# Side chains at the interface of a minibinder and a spore coat protein U domain

The target is a spore coat protein U domain-containing protein from Chitinophagaceae, and the sequence used may cover just one of its domains.

Target sequence: MKKILFAALALAGTFQMAQANTLTINNLTNCTLRCGISYYGDVMVPPGLSTYTSTPGNDISSLKLEFLAVNGSYLQLVSGITPSYSSGAGMPSPVCPTPMGYLTLSWAQASPTANATMIIF

The site lies on the target's strands around T104–A108 and T117–F121, flanked by loops that include I81–S87, P99–M100 and Q109–P112. The starting design was a 69-residue minibinder that met this surface with two helices, a short strand and adjoining loops.

Starting binder: QISEKVKEFLNFLEEILDGPKPEESKKIKKAFIEQLKEFKEENKEYPFGFGDIYISREEADEILKILEQ

Folding the sequences together gives this model.
Amino acid sequence: MKKILFAALALAGTFQMAQANTLTINNLTNCTLRCGISYYGDVMVPPGLSTYTSTPGNDISSLKLEFLAVNGSYLQLVSGITPSYSSGAGMPSPVCPTPMGYLTLSWAQASPTANATMIIF
Amino acid sequence: QISEKVKEFLNFLEEILDGPKPEESKKIKKAFIEQLKEFKEENKEYPFGFGDIYISREEADEILKILEQ
Repeated sequence: MKKILFAALALAGTFQMAQANTLTINNLTNCTLRCGISYYGDVMVPPGLSTYTSTPGNDISSLKLEFLAVNGSYLQLVSGITPSYSSGAGMPSPVCPTPMGYLTLSWAQASPTANATMIIF
Repeated sequence: QISEKVKEFLNFLEEILDGPKPEESKKIKKAFIEQLKEFKEENKEYPFGFGDIYISREEADEILKILEQ
């Protein structure tokens, strides 16, 4: 590659000081789930991988999952850099069947500004 | 010898994986392995939390060696 690519990489390096971060959600259920993502907004998370990029200065570090339970209640689970593990065991089951019969969130993030991953199962 | 926290983590993971059908359990296990690998790649300010168990980067290495055997 030519010197033009080198200059583009150097310019990208200077923009790294005002970074966004990403949340990658791996939804292992067959349910589309409503999530409120910190500083990002409300999304519908389909089965499989989804990625959400913050605006610079508004790093993602937490999420609230809301679901309709079989008893008619809307219930929620919260996960993020803390608490990084959130289990719906013992709650009324979600109307949408899941592998466990309840929902679980597992979050990993090295620091508040790092990229984050979350598994829903 | 496997550390006590690593044993506790693996026992809890086995309890989680025993609930779903085998195909679903394999997907869950694979997703945890991937997440754990990303956790250990850099110096981590925060521990990896799994239920009430909080593991270090060194304990994550031990767990990965066992899970990928």

All structures and outcomes here were predicted by computer, and none was measured. Each candidate was compared with its parent, the best design at that point. Substitutions always refer to the binder.

## The binder's loops and second helix

The first candidate combined E45->P with Y46->E, and predicted binding was reduced. The parent's E45 had formed a backbone hydrogen bond with target A110, while Y46 lay against target I81, A110, S111 and P112. Proline, which has no backbone NH, made no lasting contact, and the new glutamate only grazed A110. Either loss could have been responsible.

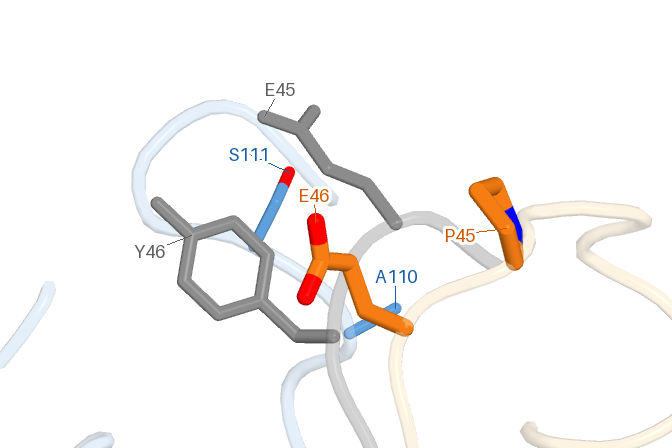
E45->P and Y46->E near target A110 and S111, with the old binder laid onto the new pose; old side chains are gray, new ones orange and target residues blue. Each close-up shows one of several predicted models, with close polar atoms joined by dashes; the text counts only contacts that most of the models share.

With P20->E, the modelled interaction got weaker. The binder's proline had rested against target P99 and M100, whereas glutamate reached only M100. Binder I16 also lost target M100 and F121, although E45 gained S111. A flexible, charged side chain probably suited this nonpolar patch less well than a ring.

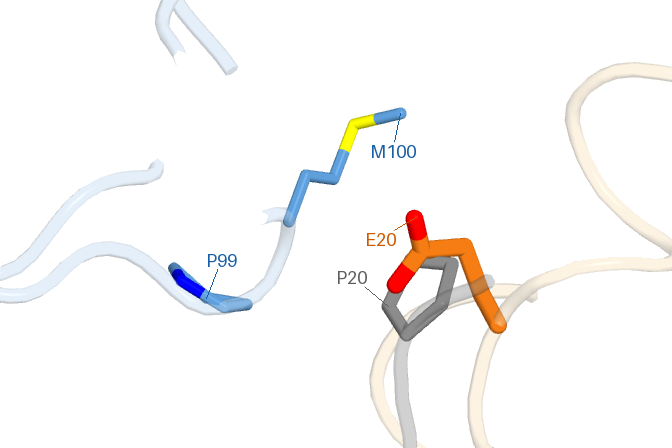
P20->E beside target P99 and M100.

The pair E24->R and E45->L was predicted to impair binding severely. In the parent, E24 on the second helix touched target P99, and E45 bonded to the backbone of target A110. The candidate could not be placed reliably on the target, so there were no new contacts to interpret and neither substitution could be singled out.

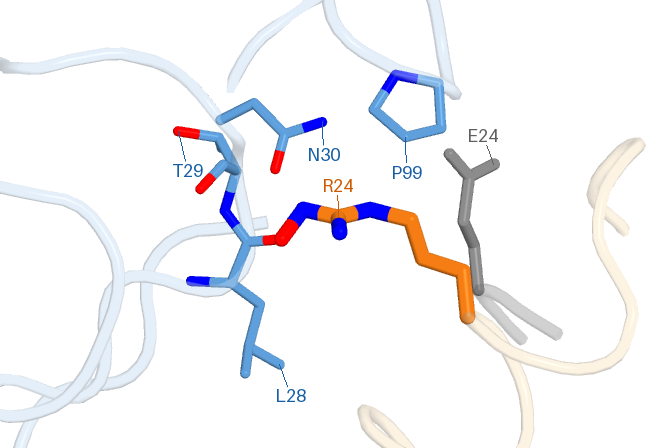
E24->R near target L28, T29, N30 and P99.

## The short strand and the loop before it

Predicted binding improved with F48->L and G49->R. Leucine kept the contact that phenylalanine had made with target A108. Glycine's backbone hydrogen bond to target S84 gave way to a broader arrangement: R49 lay against target P83, hydrogen-bonded to the backbone of T82, and used its own backbone to bond with S106 and W107.

Arginine offers a long, flat-ended side chain with hydrogen-bond donors, a plausible match for a loop with exposed carbonyls. The new contacts pointed to position 49, but the substitutions were not separated. Both were carried forward.

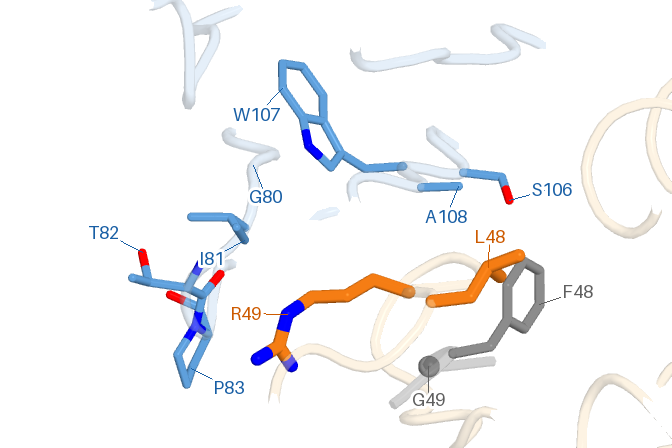
F48->L and G49->R among target G80–P83 and S106–A108.

K44->V made the modelled interaction stronger. Lysine had no consistent partner, while valine settled against target A110. The backbones of binder E45 and Y46 both gained hydrogen bonds to that alanine, and E45 also touched target S111. A compact, branched side chain may have steadied the binder's loop against the target's. V44 joined the parent.

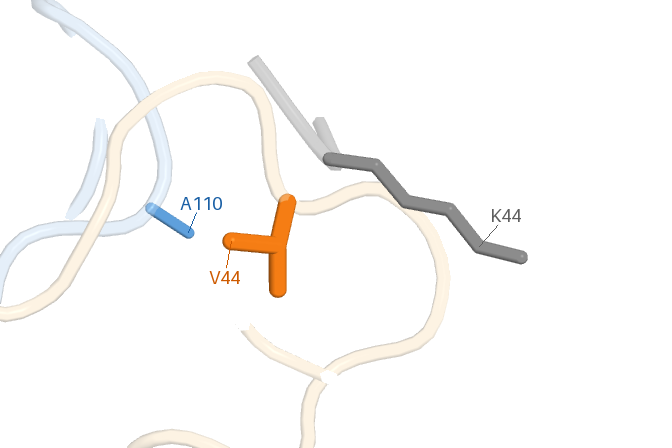
K44->V next to target A110.

The candidate carrying R49->K was expected to be a much weaker binder. In this parent, arginine lay against target P83 and hydrogen-bonded to the backbones of G80, T82 and S84 and the side chains of S84 and S86, besides its main-chain links to S106 and W107. With lysine, no dependable binding arrangement emerged. The positive charge was conserved, so charge alone was evidently insufficient; lysine may have lacked the broad, flat end that fitted this loop.

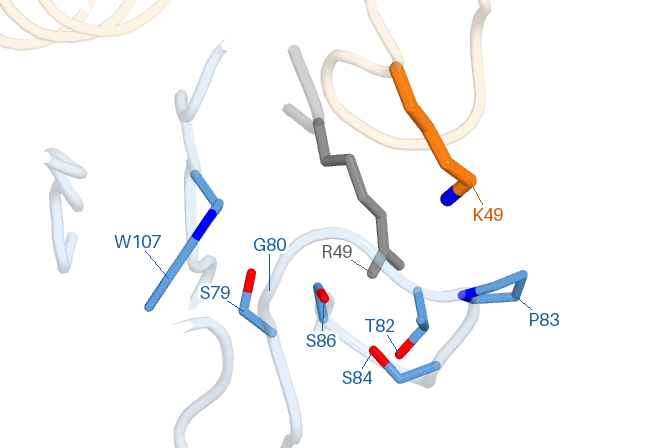
R49->K laid onto the earlier design's pose, near target G80, T82, P83, S84, S86 and W107.

E42->Q was predicted to improve binding. The glutamate had made no regular contact, but glutamine reached target A110, and binder R49 gained contact with target S84. Meanwhile V44 lost A110, E45 lost S111, and R49 gave up its bond to the G80 backbone. A neutral amide may sit more comfortably than a carboxylate beside alanine, though this exchange of contacts did not fully explain the gain. Q42 was kept, giving a parent with Q42, V44, L48 and R49.

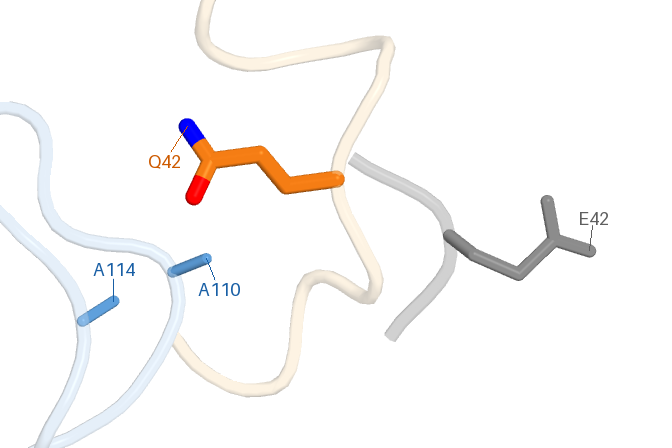
E42->Q near target A110 and A114.

## Around the target's P99–M100 loop and L105

P20->Y left predicted binding essentially unchanged, and the parent was retained. Tyrosine preserved proline's contacts with target P99 and M100 and extended to F121. Binder F50 gained target S106, but I16 lost M100 and E24 lost P99, so the larger ring seemed to take over contacts from its neighbours. Unlike glutamate, both rings covered P99, which may be why both were acceptable.

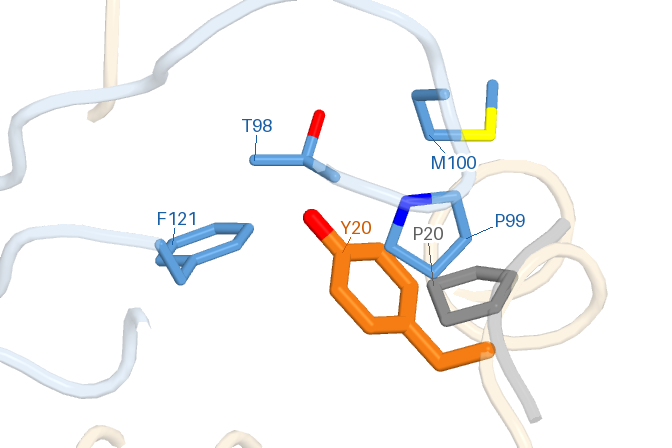
P20->Y with target T98, P99, M100 and F121.

Predicted binding fell sharply with D18->Y, on the first helix. Neither aspartate nor tyrosine held a contact with the target. Elsewhere, binder I16 gained target F121 and F50 gained S106, so the contacts did not explain the result. An effect on the binder's own structure was possible but not shown.

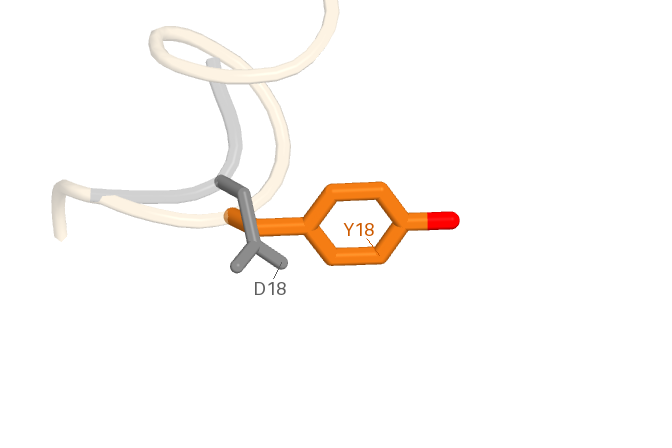
D18->Y, with no target residue close enough to be drawn.

Together, E24->Q and G51->A made no appreciable difference to the modelled interaction and were not kept. Glutamine touched target P99 as glutamate had, and alanine maintained glycine's backbone hydrogen bond with target L105. Binder F50 picked up target S106. Neither of the original contacts appeared to require the original side chain.

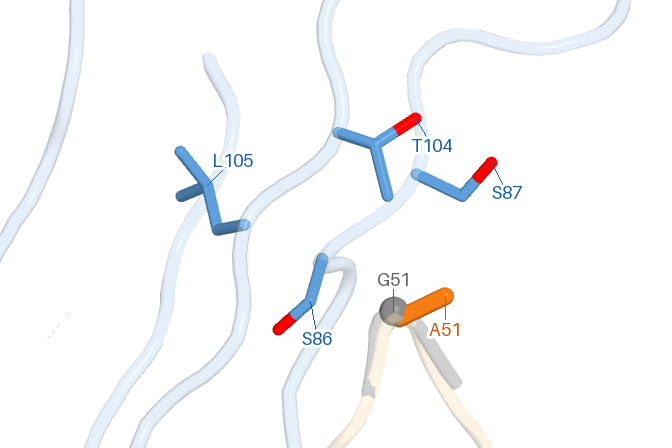
G51->A near target S86, S87, T104 and L105.

## The target loops flanking the strands

On its own, Y46->E greatly reduced predicted binding. Tyrosine had bridged target I81, S111 and P112 while its backbone bonded to A110. Glutamate touched only A110 and S111, and the binder moved on the target. Its F12 and I16 gained target Y85, and I16 gained F121, but the I16 contact with M100, the P20 contact with P99 and a Q35 hydrogen bond to S106 disappeared. The ring probably helped position the whole binder. This substitution might also have accounted for the first candidate's decline, although the parent differed.

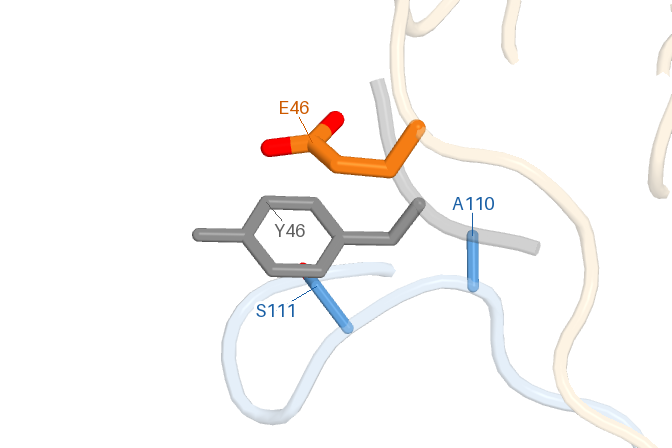
Y46->E beside target A110 and S111, with the old binder laid onto the new pose.

When P20->Y was combined with D52->G, predicted binding stayed about level, and neither was adopted. Y20 again covered target P99, M100 and F121, while binder I16 and E24 lost their partners there. Glycine gave up aspartate's hydrogen bond to the target S86 backbone and merely brushed S87. Binder R49 traded its bond to the target S84 backbone for one to G80 and gained I81, while E45 regained S111. Since Y20 alone had been neutral, the D52 hydrogen bond appeared dispensable in this setting.

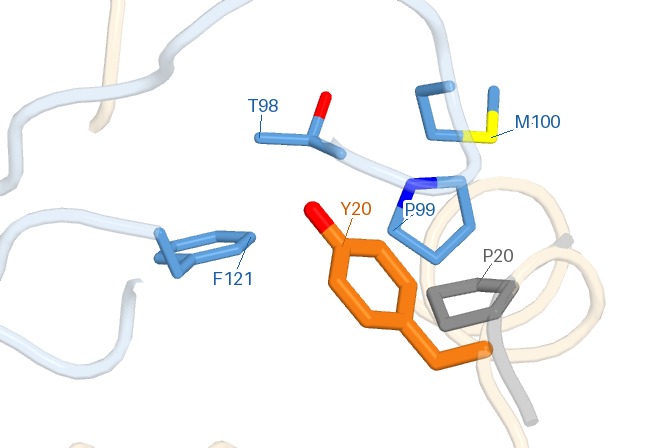
P20->Y alongside target T98, P99, M100 and F121.

## The first helix and the region around target Y85

F12->W with I16->V gave a much weaker modelled interaction. In this parent, F12 had no persistent target contact; tryptophan both touched and hydrogen-bonded to target Y85. Valine kept isoleucine's contact with target M100 and added F121, and binder F32 gained S106, I119 and F121. However, binder Q35 lost its close fit against target S106, and R49 lost P83 and its bond to the S84 backbone. The pair did not reveal which substitution was at fault.

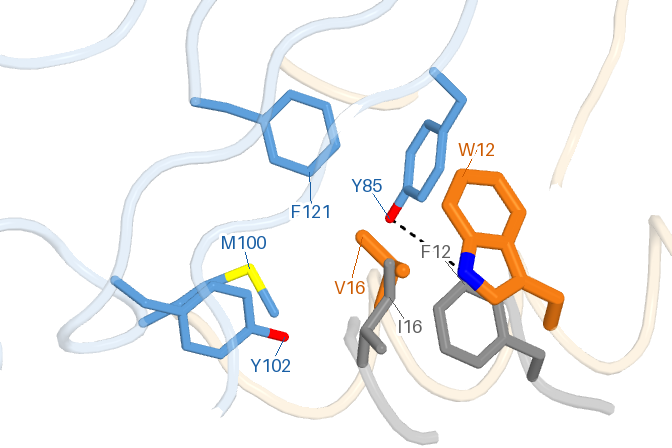
F12->W and I16->V with target Y85, M100, Y102 and F121.

A candidate with I2->L and F12->W was expected to bind far less well than the parent. Position 2 stayed out of the interface with either side chain. W12 again reached target Y85, while binder I16 gained F121 and F32 gained S106 and I119. Binder Y46 lost target S111, and R49 suffered the same losses at P83 and S84. The shared tryptophan was the likelier cause.

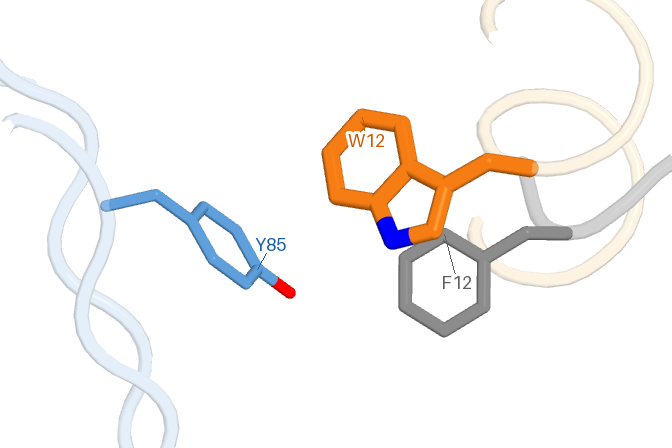
F12->W next to target Y85.

G51->A alone had little effect on predicted binding, so glycine stayed. The backbone hydrogen bond with target L105 persisted, and binder F50 again gained target S106. A main-chain bond can survive a side-chain change, and there was apparently room for a methyl group here, though no benefit from it.

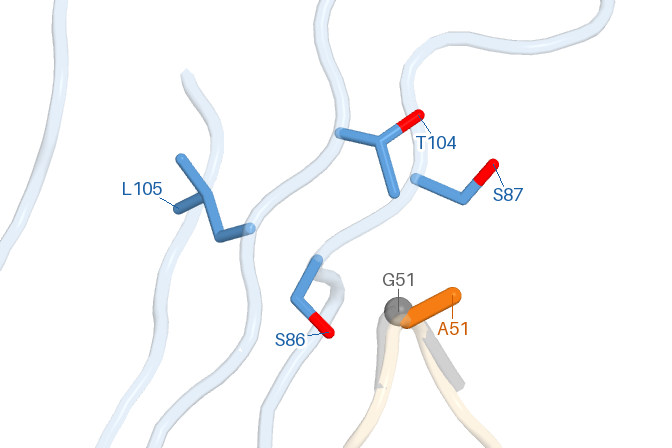
G51->A with target S86, S87, T104 and L105.

By itself, F12->W was predicted to impair binding heavily. Tryptophan touched target Y85 where phenylalanine had not, and binder I16 and F32 made the same gains as in the I2->L pair. R49 lost contact with target P83 and S84, including the bond to the S84 backbone.

Tryptophan was therefore sufficient for the decline. All the W12 candidates reached Y85 while loosening R49 from the same target loop, which suggested that the bulkier ring disturbed the fit nearby. New contacts did not guarantee a better prediction.

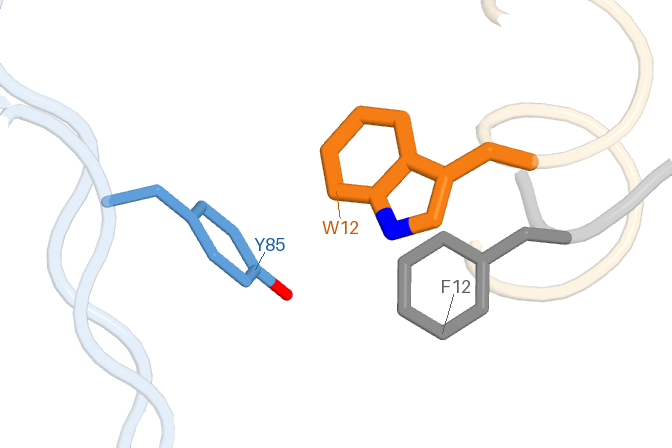
F12->W against target Y85.

## The binder residues facing target I81 and P83

Y46->V weakened the modelled interaction greatly. Valine touched only target A110, losing tyrosine's reach to I81, S111 and P112 and its backbone hydrogen bond. The binder again changed position: its F12 and I16 met target Y85, and I16 met F121, while I16, P20 and I28 lost target M100, P99 and L28, respectively. With both a charged and a small nonpolar replacement faring poorly, the site seemed to need the size and shape of the aromatic ring.

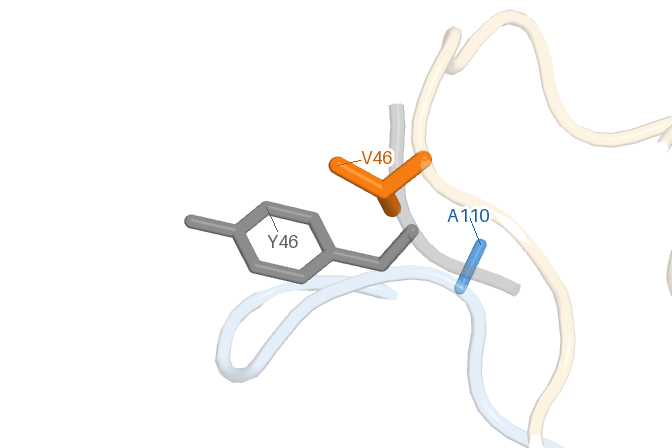
Y46->V beside target A110, with the old binder laid onto the new pose.

With R49->Y, predicted binding was about the same, and arginine was retained. Tyrosine kept the contact with target P83 and the backbone bond with W107, but lost the hydrogen bonds to S84, S86 and S106. Binder Y46 gained side-chain contact with target A110. Neither a positive charge nor arginine's full hydrogen-bond network was therefore essential. Arginine and tyrosine share a flat group that can lie against proline, which may explain why they fared better than lysine.

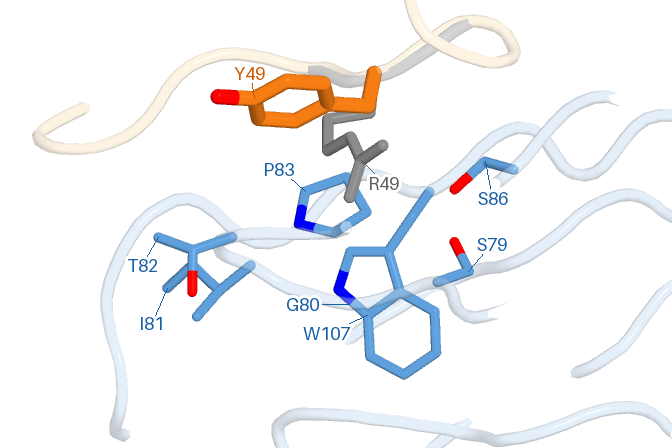
R49->Y among target S79–P83, S86 and W107.

## The interface as a whole

The best design carried E42->Q, K44->V, F48->L and G49->R, and was expected to be a far stronger binder than the starting design, with a confidently modelled interface.

Final binder: QISEKVKEFLNFLEEILDGPKPEESKKIKKAFIEQLKEFKEQNVEYPLRFGDIYISREEADEILKILEQ

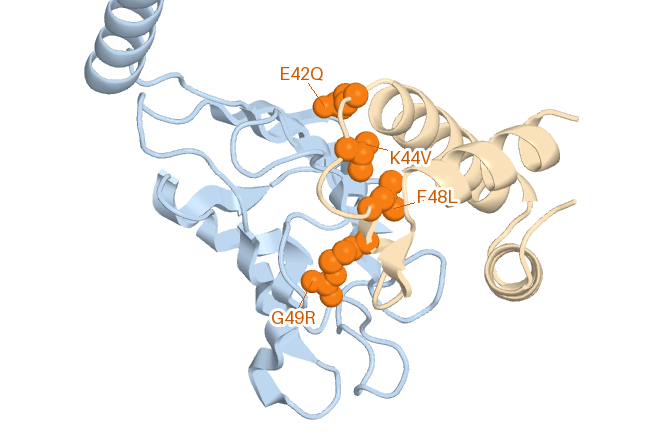
The final complex, with the target in pale blue, the binder in pale orange and side chains that differ from the start as orange spheres.

The predictions favor a binder that holds the target loops around P83 and A110. That means an aromatic ring at position 46, spanning target I81, S111 and P112, and a large, flat-ended side chain at 49, either arginine or tyrosine, against P83. Near target A110, neutral Q42 and V44 were preferred to the original charged residues, and L48 covered target A108. Backbone bonds from binder positions 45, 46, 49 and 51 tied this stretch to target A110, W107 and L105.

On the other side, the predictions favor proline or tyrosine at position 20 against target P99 and M100. Binder I28 and A31 supplied nonpolar contacts with target L28, F121 and I119, and Q35 hydrogen-bonded to S106 and T117, although these binder positions were never varied.

The substitutions to avoid, according to the predictions, are glutamate or valine at 46, lysine at 49, glutamate at 20, tryptophan at 12, tyrosine at 18, and R24 combined with L45.